# Fitting a nanobody to an HNH domain-containing protein

The starting design is a nanobody whose three binding loops, the CDRs, gather around a long loop of its target, an HNH domain-containing protein. CDR2 also reaches a neighboring helix.

Target sequence: MSRYNRYMSKLQSDTDCCFFCGSPRMLEWHHIFGAANKKNSEKYGLMVRLCHNCHNEPPHGVHHNAELMRSLRRHGQIVFEETHSREEFRKIFGRNYIEAD

Starting design: EVQLVESGGGLVQPGGSLRLSCAASGFTFRHYWDSWVRQAPGKGLEWIGMINSYGFAEYNPSLESLVTISRDNSKNTLYLQMNSLRAEDTATYYCARLEYDDDADRLVPVYWGQGTTVTVSS

Residues are numbered sequentially along each chain, not by an antibody scheme. In CDR1, H31 and W33 hydrogen-bond to the backbone of target F19 and F20, respectively. In CDR2, N52 and Y54 also bond to the target loop's backbone, while F56 lies between that loop and the helix. In CDR3, Y100, D105 and L107 cover the target from C21 to R25.

All structures and binding effects described here are computed, not measured. Each variant mutates the current lead, the best nanobody so far, and is compared with it.

## CDR1 and CDR2 around target F19 and F20

What does H31L do in CDR1? Predicted affinity falls sharply. The histidine rests against target C17 and G22 and bonds to the F19 backbone, whereas the leucine variant cannot be placed reliably. A purely nonpolar side chain may be a poor neighbor for the polar groups here.

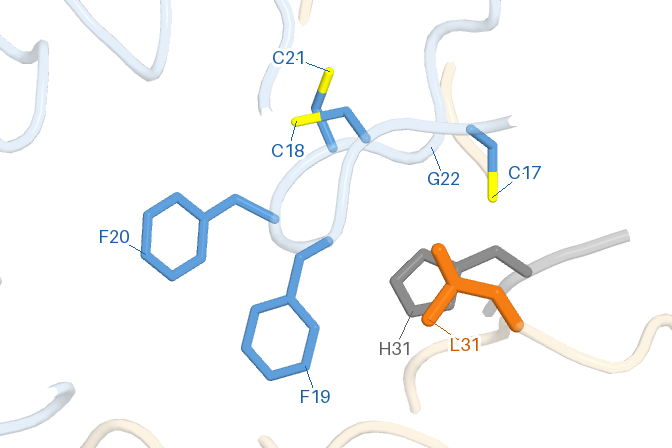
H31L overlaid on the earlier pose beside target C17 to G22, with the old side chain gray, the new one orange and target residues blue. These views use one predicted model apiece and draw its polar contacts as dashes; a bond that most other predictions lack is treated as absent in the text.

How does W33F fare in the same loop? It is predicted to be beneficial and becomes the current lead. Tryptophan touches only target F20, bonding to its backbone. Phenylalanine gives up that bond but lies along target F19, F20, C21 and G22, suggesting that the smaller ring fits the loop better. Binder N52 also gains packing against target F19, while binder H31 leaves target G22.

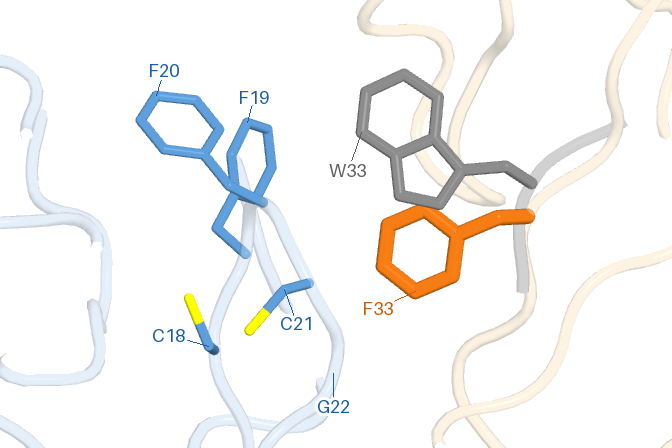
W33F beside target C18 to G22.

What follows from F33L+G55D, spanning CDR1 and CDR2? The pair is computed to be strongly unfavorable, and no dependable binding mode emerges. Leucine removes the flat ring lying along the target loop, and aspartate adds size and charge where glycine only grazes target H75. Either or both could be responsible.

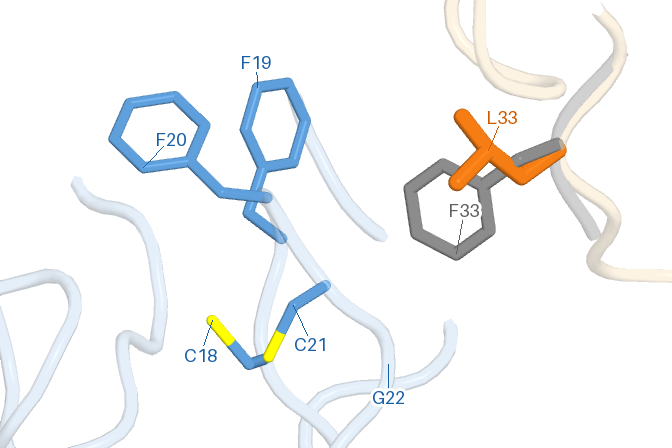
F33L overlaid on the earlier pose, with target C18 to G22.

What about F56S in CDR2? Predicted affinity decreases greatly. The phenylalanine joins F19 and F20 of the target loop to L68, S71, L72 and H75 of the helix. With serine the nanobody's placement becomes uncertain, probably because a small polar group cannot fill this largely hydrophobic site.

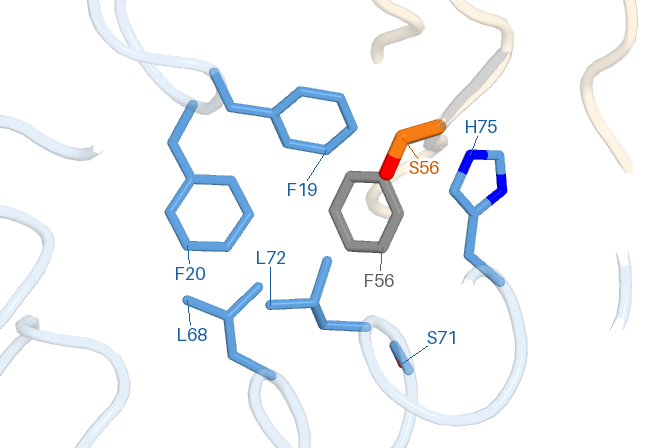
F56S overlaid on the earlier pose, among target F19, F20, L68, S71, L72 and H75.

## CDR3 along target C21 to P24

How does F56S+Y100G compare with the current lead? It is expected to hurt severely, and it yields no convincing complex. Besides losing the ring at 56, the nanobody loses the tyrosine covering target G22, S23 and P24. Since F56S alone already carries a large predicted cost, the glycine's share is unknown.

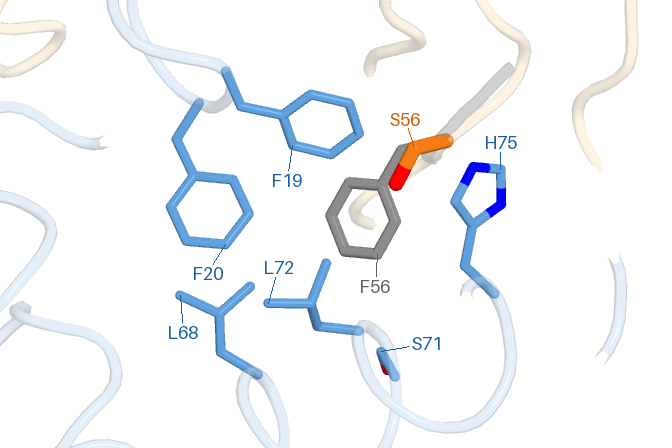
F56S from the paired variant, overlaid on the earlier pose near target F19, F20, L68 and H75.

What happens with L107Q? Predicted affinity falls. Leucine sits against target C21, and glutamine keeps that contact while adding a hydrogen bond to the target F20 backbone. The bond may not repay the cost of pulling an amide out of water.

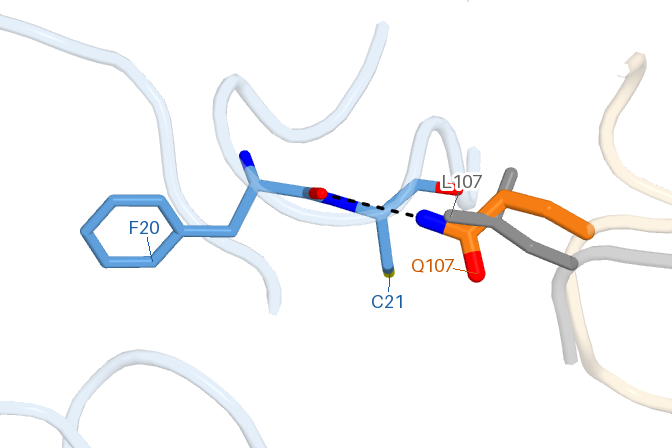
L107Q next to target F20 and C21.

And L107W, at the same position? This mutation is predicted to be highly deleterious. Leucine's contact with target C21 gives way to a complex with no well-defined arrangement. Tryptophan is plausibly too bulky, so the position seems to suit a nonpolar side chain of moderate size.

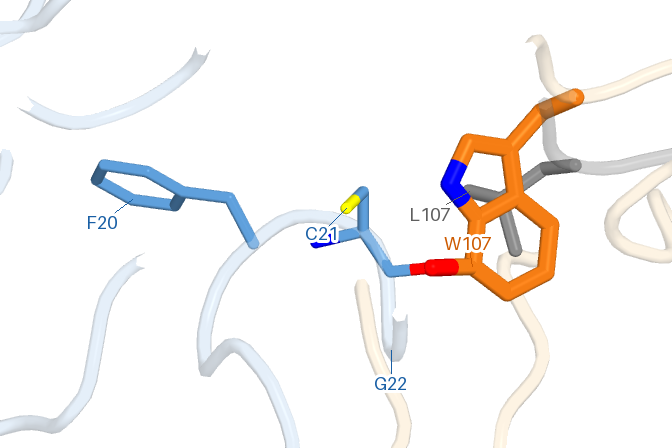
L107W with target F20, C21 and G22.

## Side chains facing the target loop's charges and backbone

What is the effect of R30M in CDR1? Predicted affinity decreases steeply. Arginine forms a salt bridge with target D14, which uncharged methionine cannot make, and the variant has no reliable placement. The charge pair may help position CDR1.

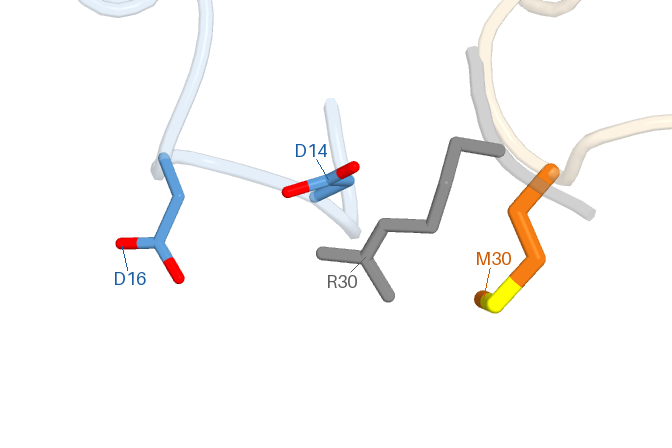
R30M overlaid on the earlier pose, near target D14 and D16.

Which way does E58Q in CDR2 go? Predicted affinity rises, and the mutation joins W33F in the current lead. Glutamate leans on target L68, whereas glutamine lies against target F20 and bonds to its backbone. A likely reason is that an amide can donate a hydrogen bond and a carboxylate cannot. Elsewhere, binder Y54 gains contact with target S13, and binder H31 loses its bond to target F19.

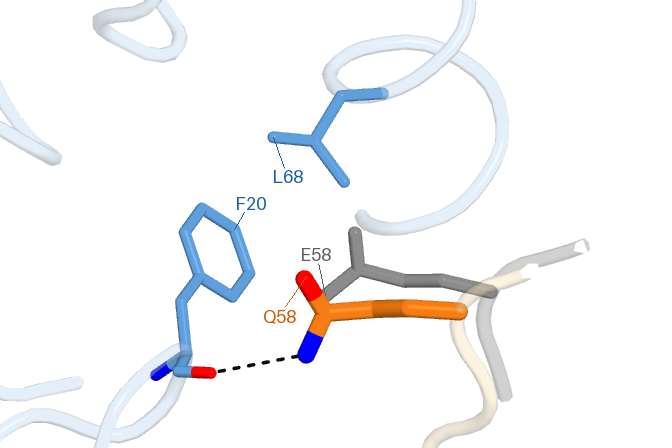
E58Q with target F20 and L68.

What comes of F33Y+D102E, in CDR1 and CDR3? Together they are computed to be unfavorable. Tyrosine bonds to the backbone of target C18, F20 and G22 and still rests on F20, but loses phenylalanine's packing against C21 and G22. Glutamate gives up aspartate's salt bridge with target R25 and finds no lasting partner. The effects cannot be separated, but the added hydrogen bonds bring no net gain.

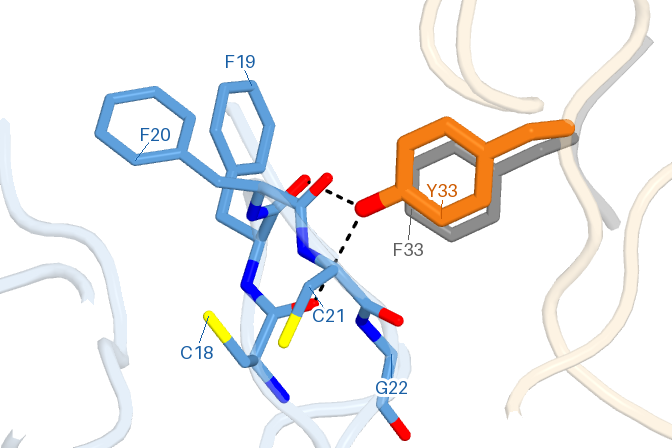
F33Y alongside target C18 to G22.

How does Q58L compare? It is expected to hurt. Leucine turns to target L68, abandoning both the packing and the backbone bond at target F20. Binder Y100 gains a bond to target R25, while binder F33 slips off target G22. Both glutamate and leucine face L68 and rank below glutamine, which suggests that reaching F20 matters more.

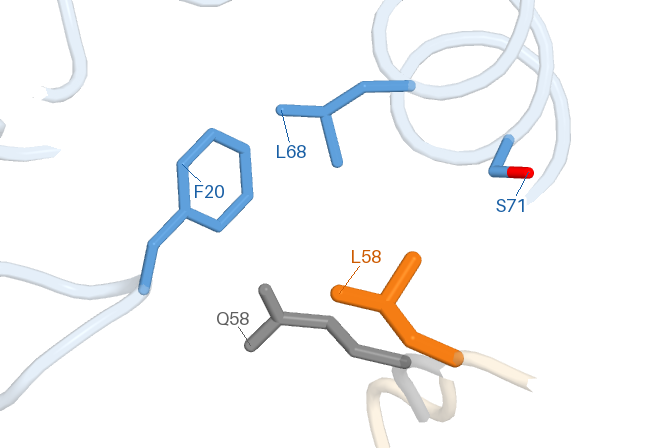
Q58L near target F20, L68 and S71.

What does N52V do in CDR2? Predicted affinity falls a long way. Valine still touches target F19 but cannot make asparagine's bond to its backbone. Binder S53 gains contact with F19, but binder H31, F33 and Y54 lose their packing against target C17, F20 and Q12, respectively. The asparagine appears to hold both CDR1 and CDR2 in register.

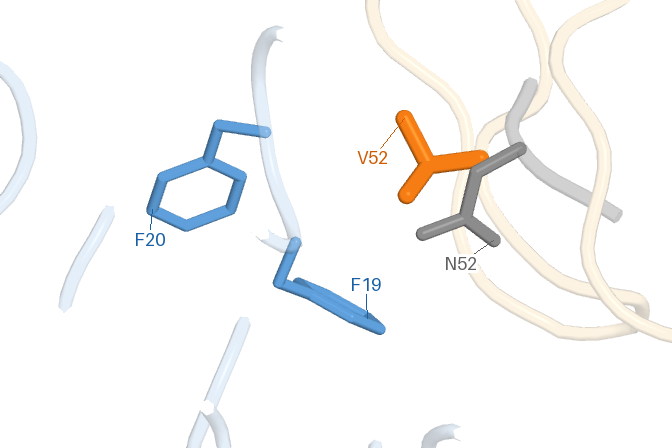
N52V beside target F19 and F20.

## CDR3 and CDR1 across target D14 to R25

What is the result of Y100W in CDR3? Predicted affinity increases, and the current lead takes on the tryptophan. Tyrosine covers target G22, S23 and P24, and tryptophan keeps these while extending to C21. Its broader ring probably buries more of this stretch.

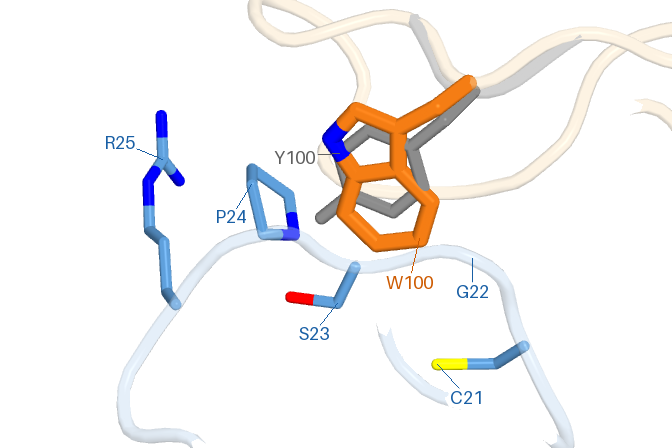
Y100W with target C21 to R25.

How does H31S+D102K turn out? The combination is computed to be favorable, and both mutations are carried forward. Serine trades histidine's packing against target C17 for a hydrogen bond to target D14. Lysine loses aspartate's salt bridge with target R25 and makes no persistent contact. The serine's bond is a plausible source of the gain, but neither mutation is tested alone.

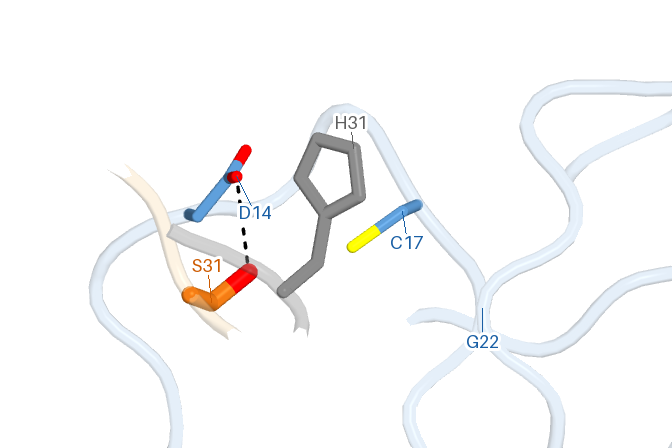
H31S near target D14, C17 and G22.

## CDR2 between the target loop and helix

What happens with Y54R+Q58W? The pair is predicted to be strongly deleterious, leaving the binding mode unresolved. The tyrosine lies against target L11, Q12 and F19 and bonds to the S13 and D14 backbone, while the glutamine engages target F20. A flexible charged side chain at 54, a bulky one at 58, or both may disrupt this fit.

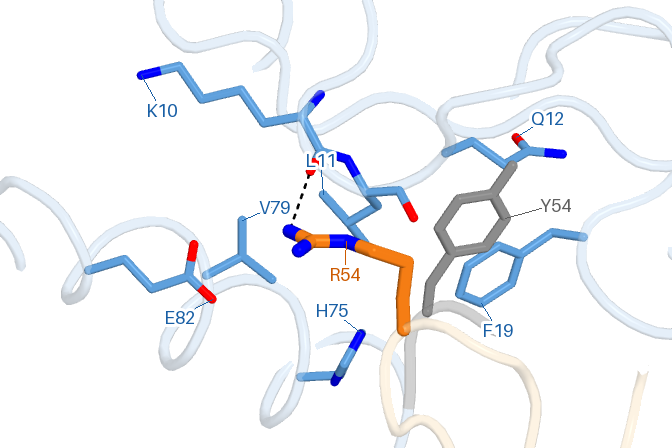
Y54R overlaid on the earlier pose, with target residues including L11, Q12, F19 and H75.

What does F56I do? Predicted affinity decreases markedly. Isoleucine retains target F19, F20 and H75 but loses L68, S71 and L72 on the helix. Binder Y54 gains a bond to target S13, and binder N52 loses packing against target F19. Hydrophobicity alone seems insufficient without the ring's reach.

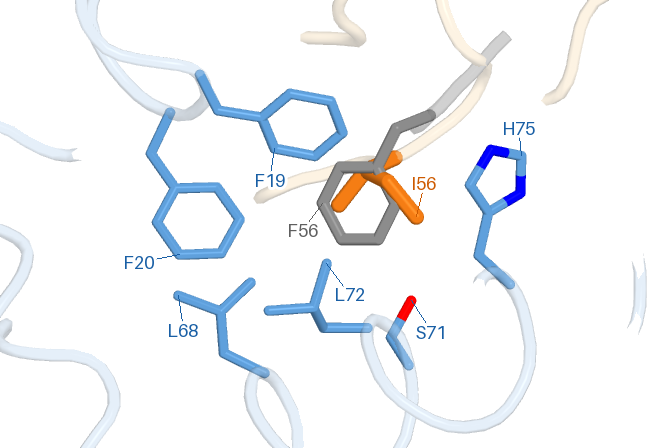
F56I among target F19, F20, L68, S71, L72 and H75.

And how does F56N fare? It is computed to be highly unfavorable. The ring spanning the target's loop and helix is gone, and no trustworthy placement remains. Like serine and isoleucine, asparagine probably cannot fill that space, and its polarity may add to the cost.

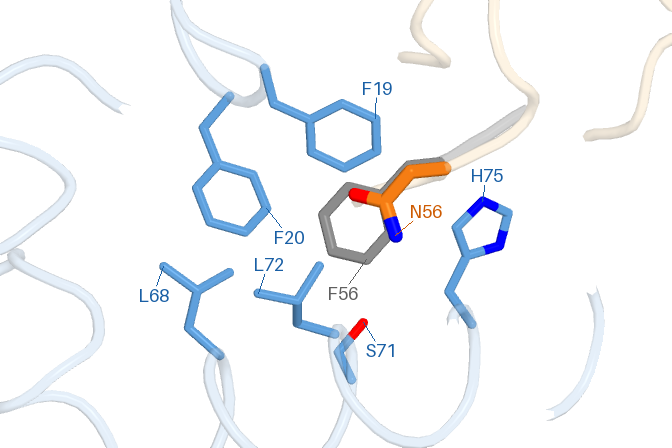
F56N overlaid on the earlier pose, among target F19, F20, L68, S71, L72 and H75.

## The whole interface

The best design in the series carries H31S+W33F+E58Q+Y100W+D102K. Its predicted affinity is far higher than the starting design's, and its interface is modelled with confidence.

Final sequence: EVQLVESGGGLVQPGGSLRLSCAASGFTFRSYFDSWVRQAPGKGLEWIGMINSYGFAQYNPSLESLVTISRDNSKNTLYLQMNSLRAEDTATYYCARLEWDKDADRLVPVYWGQGTTVTVSS

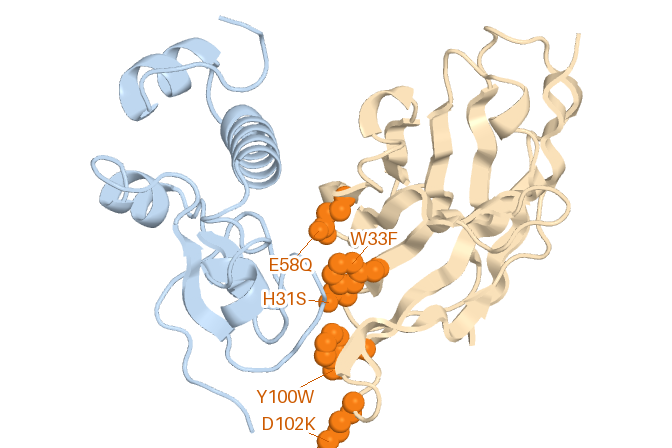
The whole final complex, with the target pale blue, the nanobody pale orange and side chains that differ from the start as orange spheres.

The predictions favor a binder that covers the target loop with aromatic rings sized to each site. Binder F56 spans target F19, F20 and the helix, F33 fits against target F20 to G22, and the larger W100 covers target C21 to P24. Binder Y54 lies by target L11, Q12 and F19, though its contribution is never isolated, and medium-sized L107 suits target C21.

Among these side chains, the predictions favor neutral amides at binder positions 52 and 58, bonded to the backbone of target F19 and F20. Near target D14, they favor a polar residue at 31, with serine supported only alongside D102K. They also favor keeping R30, although its salt bridge is not among the final design's main contacts. A salt bridge to target R25 appears dispensable.

The changes to avoid are smaller, nonaromatic side chains at 56, nonpolar replacements at 30, 31, 52 or 58, and a polar or very bulky residue at 107. An extra hydrogen bond is no guarantee of higher predicted affinity, since the side chain that makes it must also suit its surroundings.